Biochemist: The target is an archaeal restriction endonuclease.

Target sequence: MSTPIGEVSLTKLSKNFLVHFLKKSHAKFKLIKNAKRISQDGETHKLDFLIIDKHTNEEVGVLLKDWNRSISITVVNSFINEIKELGLSSGILIGGRFSDSARTRAEDSAKVNLITRGRMVTWLVQHGIDVEP

Starting minibinder sequence: NEEEDEEDLRRFLNAPNPEEGPIEKLSLAERRRFRAFLIRELEALGVSREKIEAASSLYELAGILLLAFLKDFGKGSSSASDDERYERYVRQ

Folding the sequences together gives this model.
Amino acid sequence: MSTPIGEVSLTKLSKNFLVHFLKKSHAKFKLIKNAKRISQDGETHKLDFLIIDKHTNEEVGVLLKDWNRSISITVVNSFINEIKELGLSSGILIGGRFSDSARTRAEDSAKVNLITRGRMVTWLVQHGIDVEP
Amino acid sequence: NEEEDEEDLRRFLNAPNPEEGPIEKLSLAERRRFRAFLIRELEALGVSREKIEAASSLYELAGILLLAFLKDFGKGSSSASDDERYERYVRQ
């Protein structure tokens, strides 16, 4: 009797997804893991990934929240402020689930894109890409 | 007028890029087809004509497409069914 396959690491899944998904844009980009940025007031901020478009220099910050519960509007609001303080073009917040208020806030802001674990797995499978390469 | 339009297109297609990439290896005809492809993708995602026309190079169009892909994917909001699909995948 084989054991069930364990849960896929959100960090590994997200990196795999971002690399393949962003390549479809044909943009030239860098994906930096565990990026540290300093805000205008001197505070250090840590991003799980930083995407830099090598031609436009636009920057997209990525935060992972590997939580069993829904991610709240407070997290979205905090990330919107962080995007502003760091001068990022936009952000991606990746998690398992988001509350309805969090989704509405992200849509209204146009600064934060919410992506779920399930959506990333579905996309990879649909494109014939190994979820656990 | 046609002469100004053709010259503007040539400047756009030949705009320098910060780093050498696959677009640099394409013929002018290939670059024109690639531009048409990028514009079709951007229009399908609802990117405004003003934003497309503001781009100054093929790589800039591709960068706009990168951001548009992320925004469009984020709109495909997750649901309980996405969580259920993931759970079924890992429990096979």

All structures and binding effects here come from computation, not measurement.

Biochemist: The first trial changes the binder's Leu66 to His, Phe73 to Asp and Ser77 to Asp. What happens?

Structural biologist: Predicted binding is greatly reduced, and the binder cannot be placed reliably. In the starting design, our baseline, Leu66 lies against the target's Leu22, Ser25, Ala27 and Phe29, while Phe73 nestles among its Phe17, Phe21, Ile115, Arg119 and Trp123. Ser77 only grazes its Arg103. Burying a charge in Phe73's largely oily pocket is probably costly, though the edits aren't separated.

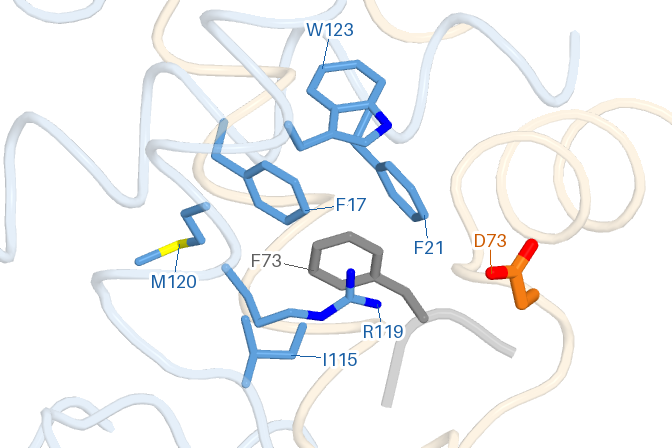
Phe73 to Asp is overlaid on the baseline pose near the target's Phe17, Phe21 and Trp123, with the old side chain gray, the new one orange and target residues blue. The close-ups each come from a single predicted structure, whose polar contacts are dashed; a bond that most other predictions lack is treated as absent in the text.

Biochemist: How about Leu66 to Trp, Gly76 to Glu and Ser77 to Trp?

Structural biologist: That is predicted to weaken binding sharply. Trp66 hydrogen-bonds to the target's Phe21 backbone but leaves its Leu22 and Ala27. Glu76 replaces a backbone hydrogen bond to the target's Arg119 with a salt bridge, and Trp77 leans on its Arg103. The binder shifts, perhaps to accommodate the bulk, and its Glu19 loses a salt bridge to the target's Lys54.

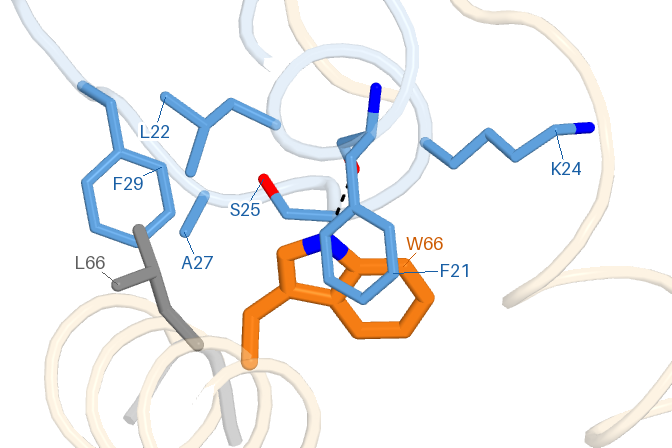
Leu66 to Trp is shown with the target's Phe21, Ser25 and Phe29.

Biochemist: And Phe34 to Val, Phe37 to Met and Ser77 to Val?

Structural biologist: Predicted binding is reduced. Phe34, in the binder's second helix, rests on the target's His26 in the baseline, with Phe37 just within reach. None of the replacements keeps a lasting contact, and the binder moves. Valine may be too short to stand in for the ring.

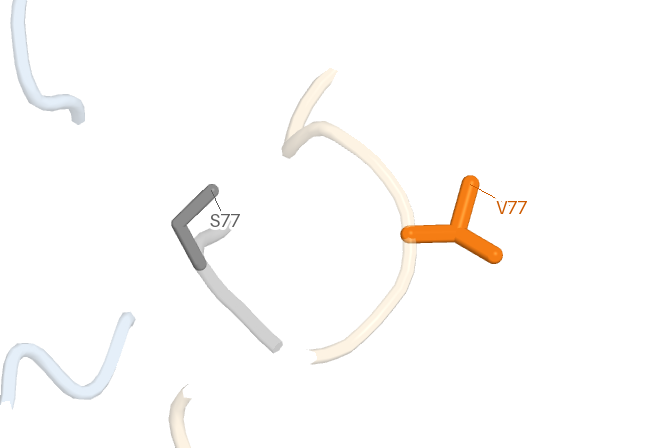
Ser77 to Val is shown with the old binder overlaid on the new pose and no target residue close enough to draw.

Biochemist: What follows from Phe37 to Arg and Glu60 to Met?

Structural biologist: The pair is predicted to weaken binding. Met60 settles against the target's Thr56, which Glu60 only brushes, but Arg37 has no stable partner. The pose changes and the binder's Glu19 again loses its salt bridge, which may outweigh the added packing.

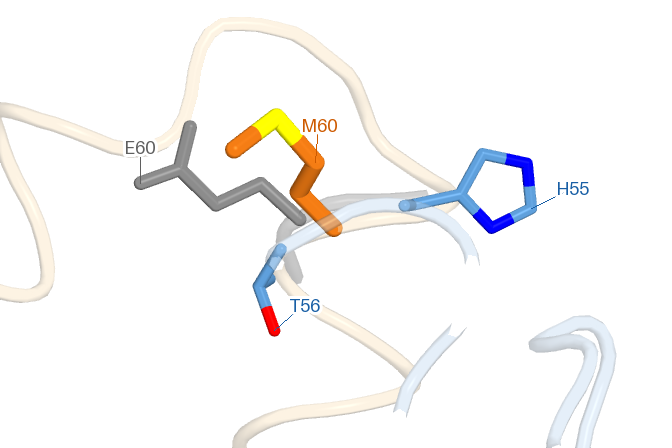
Glu60 to Met appears beside the target's His55 and Thr56.

Biochemist: Next come Lys71 to Arg, Ser78 to Gly and Ala80 to Glu.

Structural biologist: Predicted binding is improved, and all three edits enter the baseline. Lys71, in the binder's fourth helix, only skims the target's Asn113, whereas Arg71 lies against its Ala110. Gly78 stays marginal, and position 80 has no lasting contact before or after. The binder's Asp83 also gains a salt bridge to the target's Arg97. The new contacts plausibly help, but no single edit can take the credit.

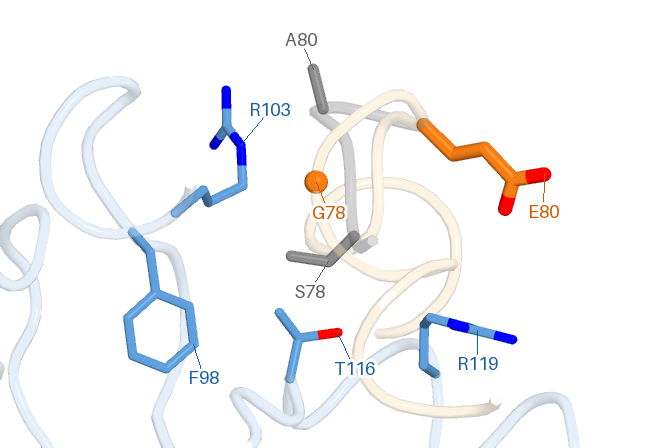
Ser78 to Gly and Ala80 to Glu are drawn with the target's Arg103, Thr116 and Arg119.

Biochemist: What do Pro18 to Tyr and Asp82 to Ser do?

Structural biologist: Predicted binding is essentially unchanged, so the baseline stays. The edits remove Pro18's contact with the target's His55 and Asp82's hydrogen bond to its Thr116. The shifted binder seems to compensate, bringing its Pro22 and Ile23 onto the target's His26 and pairing its Lys51 with the target's Glu58.

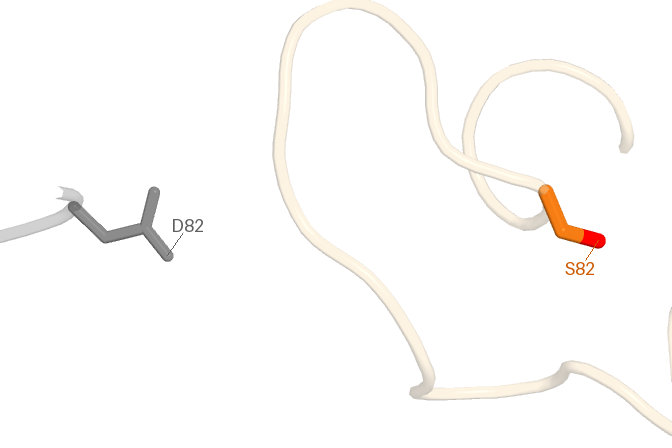
Asp82 to Ser is shown with the old binder superimposed on the new pose and no target residue within drawing range.

Biochemist: Take Phe34 to Ile with Asp83 to Ala.

Structural biologist: Here predicted binding is greatly reduced. Ile34 doesn't hold the target's His26, and alanine cannot keep Asp83's salt bridge to its Arg97. As the binder moves, it also loses polar links to the target's Lys28, Lys54 and His55. Other binder residues reach His26, apparently without making up the loss.

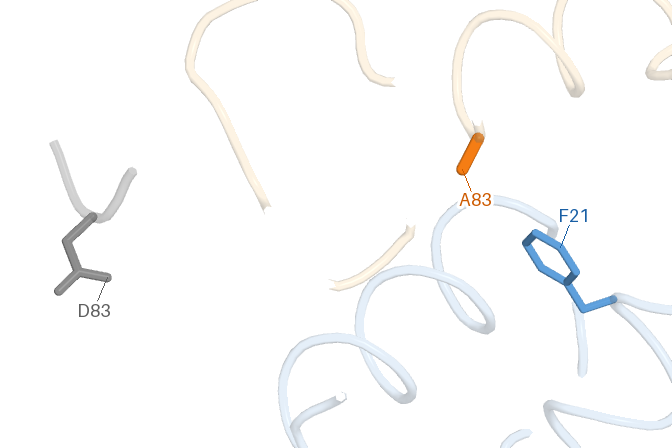
Asp83 to Ala appears with the target's Phe21, the old binder overlaid on the new pose.

Biochemist: What about Leu66 to Gly and Gly78 to Ala?

Structural biologist: They are predicted to weaken binding severely. Without a side chain, position 66 gives up its packing against the target's Leu22, Ala27 and Phe29, and only grazes Phe21 and Ser25. Glycine may also loosen the fourth helix, whose Leu65 and Phe69 both lose contacts. Ala78 loses just a faint touch on the target's Arg103.

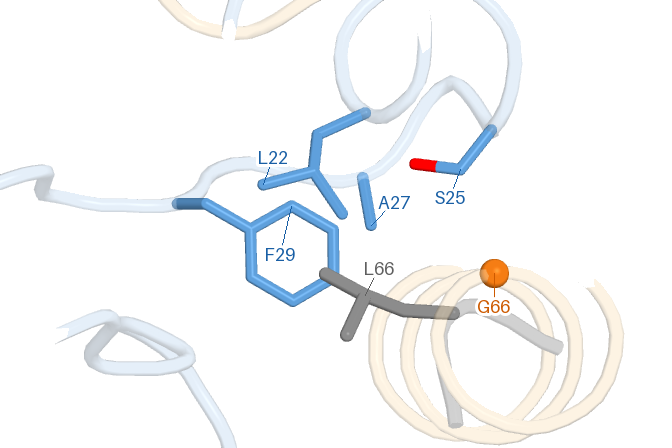
Leu66 to Gly is shown among the target's Leu22, Ser25, Ala27 and Phe29.

Biochemist: Now Leu70 to Ala, Arg71 to Glu and Tyr86 to Ile?

Structural biologist: Predicted binding is far weaker, with no trustworthy pose. In the baseline, Leu70 fills a hydrophobic patch made by the target's Phe21, Leu22 and Ile92, Arg71 meets its Ala110, and Tyr86 lies along its Arg117 and Val121. Shrinking the leucine, reversing the charge or removing the ring could each contribute.

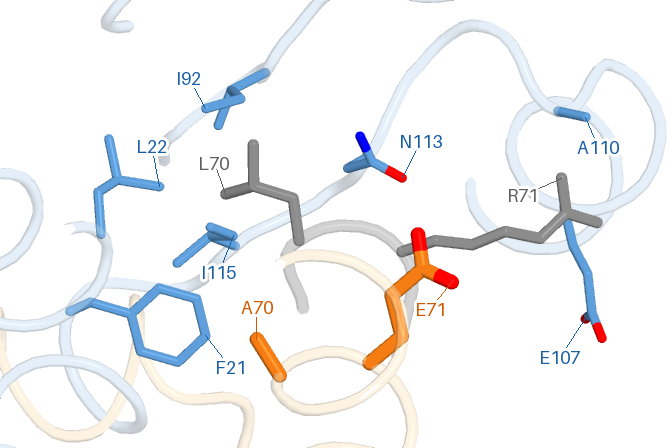
Leu70 to Ala and Arg71 to Glu are overlaid on the baseline pose near the target's Phe21, Ile92 and Ala110.

Biochemist: How does the design fare with Pro18 to Ile, Leu66 to Gly and Val90 to Met?

Structural biologist: Its predicted binding is reduced. Gly66 again leaves Leu66's packing unreplaced, Ile18 lets go of the target's His55, and Met90 stays peripheral, like the valine. The shifted binder sets its Glu60 against the target's His55 and Thr56, but the contacts don't clearly explain why the drop is smaller than in the other Gly66 trial.

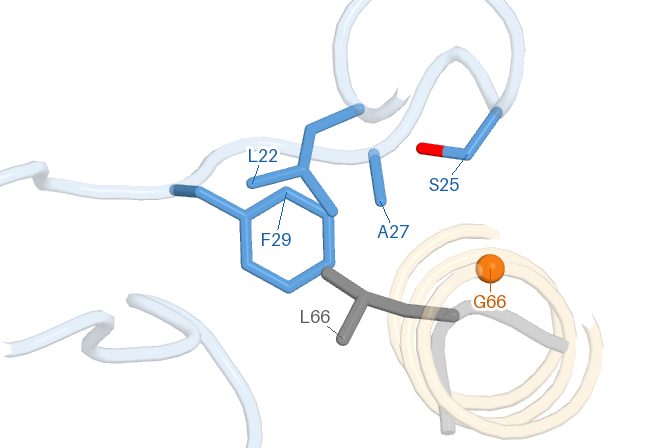
Leu66 to Gly is drawn against the target's Leu22, Ala27 and Phe29.

Biochemist: And Leu70 to Trp with Val90 to Asn?

Structural biologist: That combination is predicted to weaken binding greatly, and the pose becomes uncertain. Val90 scarcely reaches the target's Pro4 and Gly6, so suspicion falls on position 70. Together with the alanine trial, this suggests that the patch around the target's Phe21 and Ile92 suits a medium-sized side chain.

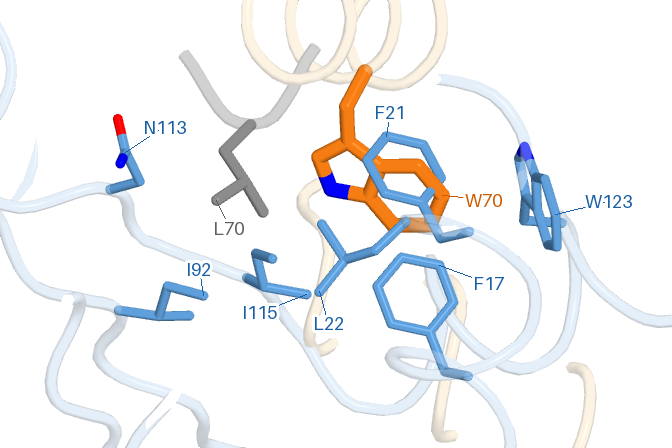
Leu70 to Trp is placed on the baseline pose among the target's Phe21, Leu22 and Ile92.

Biochemist: What comes of Pro18 to Val and Tyr59 to Ser?

Structural biologist: Predicted binding falls steeply, with no dependable placement. In the baseline, Tyr59 spans the target's Lys28 and His55, and Pro18 also meets that histidine. Serine offers little of a ring's flat surface. Since the Tyr18 variant holds level, losing Tyr59 looks the likelier cause.

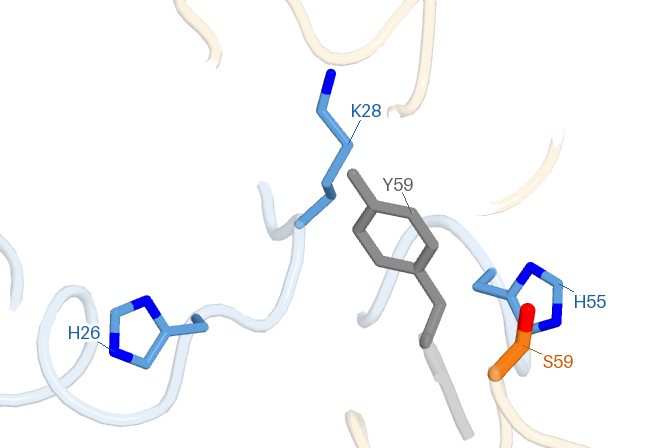
Tyr59 to Ser is overlaid on the baseline pose beside the target's His26, Lys28 and His55.

Biochemist: Consider Glu19 to Ile, Arg85 to Lys and Val90 to Ala.

Structural biologist: Predicted binding is greatly reduced. Isoleucine cannot form Glu19's salt bridge with the target's Lys54, while the other edits alter only glancing contacts, near its Thr122 and Gly6. The binder shifts and loses hydrogen bonds to the target's Lys28 and His55, so the cost may extend beyond that charge pair.

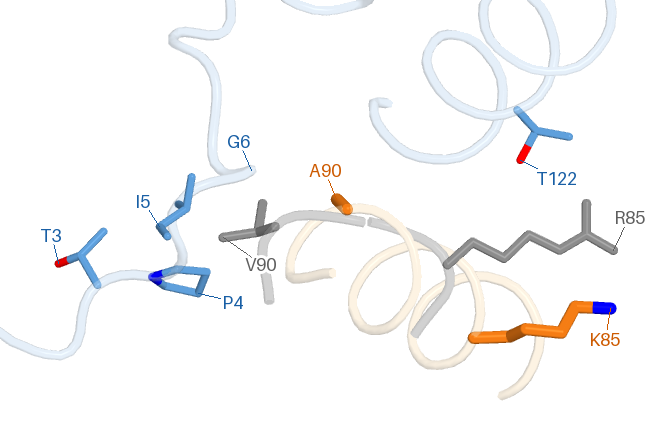
Val90 to Ala and Arg85 to Lys appear with the target's Pro4, Gly6 and Thr122.

Biochemist: How do Phe34 to Gln, Glu60 to Lys and Phe73 to Tyr turn out?

Structural biologist: They are predicted to weaken binding drastically, leaving no reliable pose. The edits remove Phe34's ring from the target's His26, reverse a charge near its His55 and Thr56, and add a hydroxyl to the ring in its aromatic pocket. That hydroxyl may lack room or a partner.

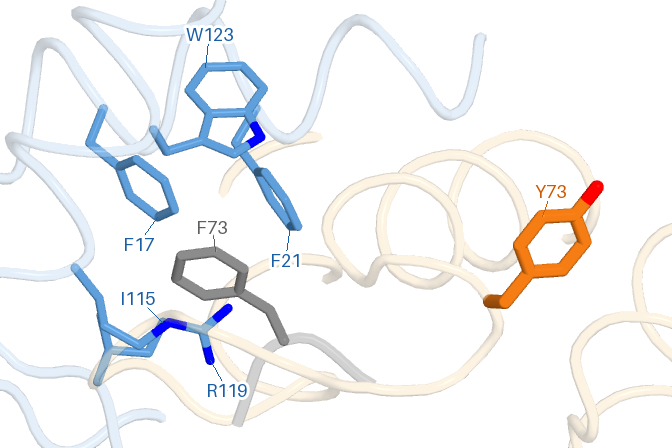
Phe73 to Tyr is superimposed on the baseline pose with the target's Phe17, Phe21 and Trp123.

Biochemist: And Tyr59 to Ile with Phe73 to Tyr?

Structural biologist: Again predicted binding is greatly reduced, and the placement is unresolved. Both Tyr73 variants fare alike, consistent with a pocket that prefers a nonpolar ring. But this one also removes Tyr59's ring from the target's Lys28 and His55, so the hydroxyl's effect isn't isolated.

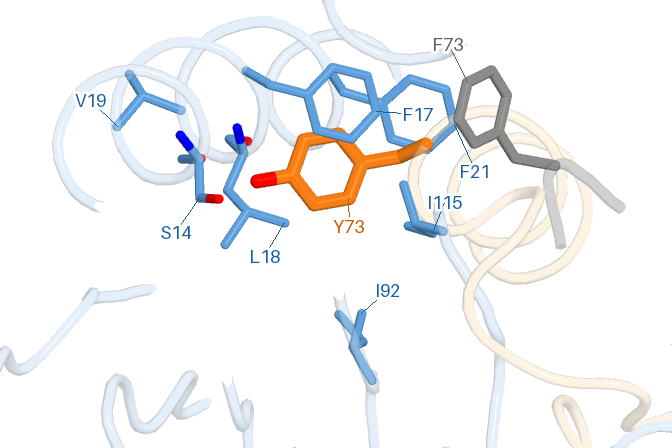
Phe73 to Tyr is shown on the baseline pose near the target's Phe17, Leu18 and Ile115.

Biochemist: What about Ala62 to Val and Leu65 to Ser?

Structural biologist: Predicted binding drops sharply, and no pose is convincing. In the baseline, Ala62 sits against the target's His26 and Ala27, and Leu65 covers its Ser25. Serine would remove hydrophobic surface and favors helices less than leucine, while valine adds bulk. This trial alone can't separate them.

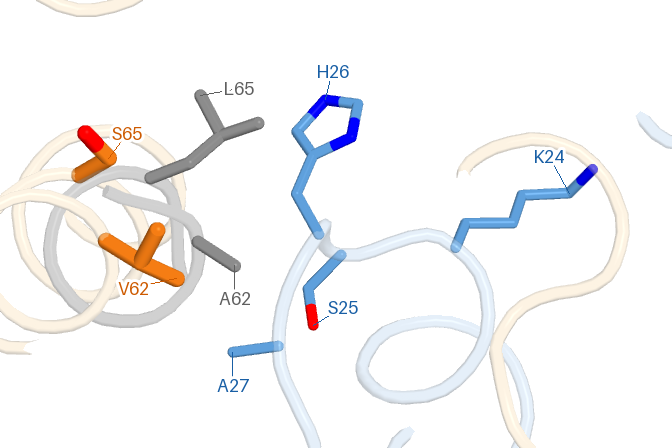
Ala62 to Val and Leu65 to Ser are drawn with the target's Ser25, His26 and Ala27.

Biochemist: And Ala62 to Val with Leu66 to Gln?

Structural biologist: This pair is predicted to strengthen binding, and both edits join the baseline. Val62 keeps the contacts with the target's His26 and Ala27. Gln66 leaves the target's Leu22 and Ala27, but lies against its Phe21, Ser25 and Phe29 and hydrogen-bonds to the Phe21 backbone. Trp66 makes that bond too, so glutamine's slimmer shape may matter. The binder shifts, putting its Phe12 and Pro18 on the target's His26 in place of Phe34. Neither edit is isolated, but valine can evidently fit, which points toward Ser65 in the previous trial.

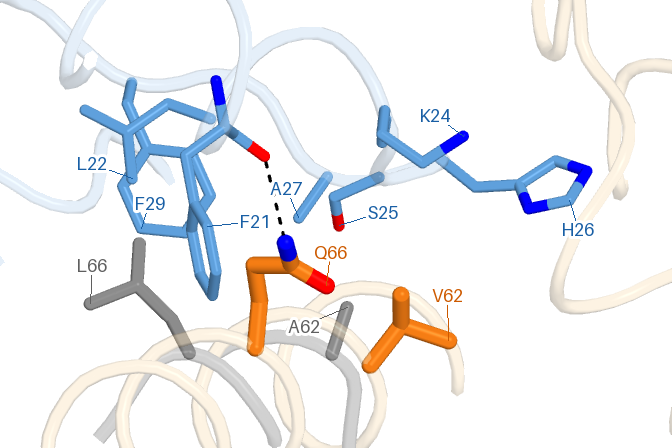
Leu66 to Gln and Ala62 to Val appear with the target's Phe21, Ser25, His26 and Phe29.

Biochemist: What do Pro22 to Ala and Ile64 to Leu give?

Structural biologist: Predicted binding is reduced, so the baseline stays. Ala22 gains a faint contact with the target's His26, and Leu64, like the isoleucine, only skims the area around its Asp53. The contacts don't explain the decline.

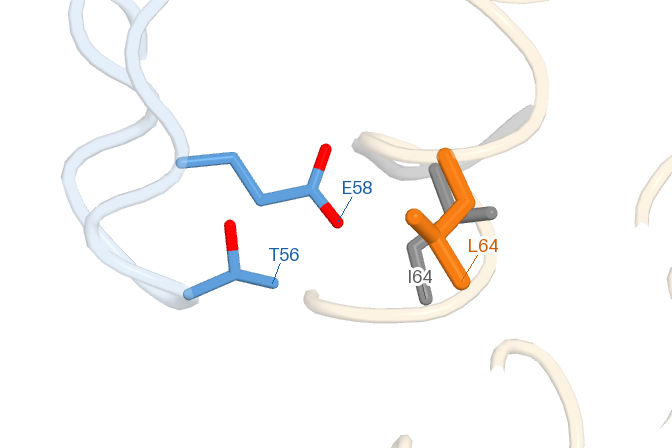
Ile64 to Leu is shown beside the target's Thr56 and Glu58.

Biochemist: Which design is best overall?

Structural biologist: The one carrying Ala62 to Val, Leu66 to Gln, Lys71 to Arg, Ser78 to Gly and Ala80 to Glu. Its predicted binding is greatly improved over the start, and its interface is modelled with confidence.

Final sequence: NEEEDEEDLRRFLNAPNPEEGPIEKLSLAERRRFRAFLIRELEALGVSREKIEAASSLYELVGILQLAFLRDFGKGSGSESDDERYERYVRQ

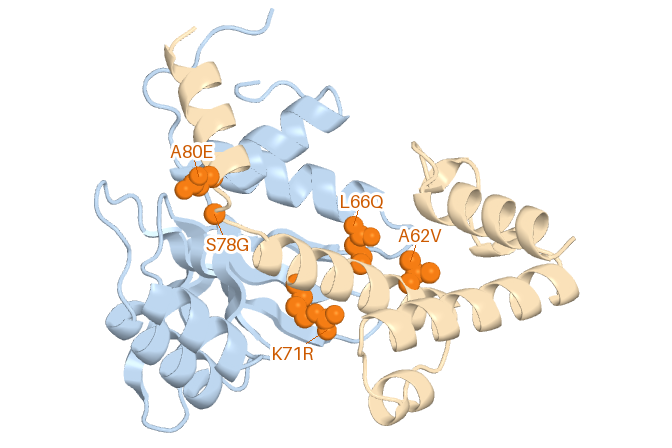
The whole final complex shows the target in pale blue, the binder in pale orange and side chains that differ from the start as orange spheres.

Biochemist: So what does this target want from a binder?

Structural biologist: The predictions favor a helix with a hydrophobic core. The binder's Phe73 occupies the pocket of the target's Phe17, Phe21, Ile115 and Trp123, its medium-sized Leu70 meets the target's Phe21 and Ile92, and its Phe69 also covers Phe21. Along that helix, they favor a slender side chain at 66, such as glutamine reaching the target's backbone, a compact nonpolar one at 62, and a ring at 59 by the target's His26 and His55.

At the edges, the best model pairs the binder's Glu19 with the target's Lys28, Lys51 with Glu58, and Asp82 with Arg119, although such partners vary with the pose. The binder's Arg71 meets the target's Asn113, and its Tyr86 hydrogen-bonds to the target's Arg117.

The predictions argue against polar groups at 73, much smaller or larger residues at 70, glycine or tryptophan at 66, serine at 65 and removing the ring at 59. Each is an inference from edits made in combination.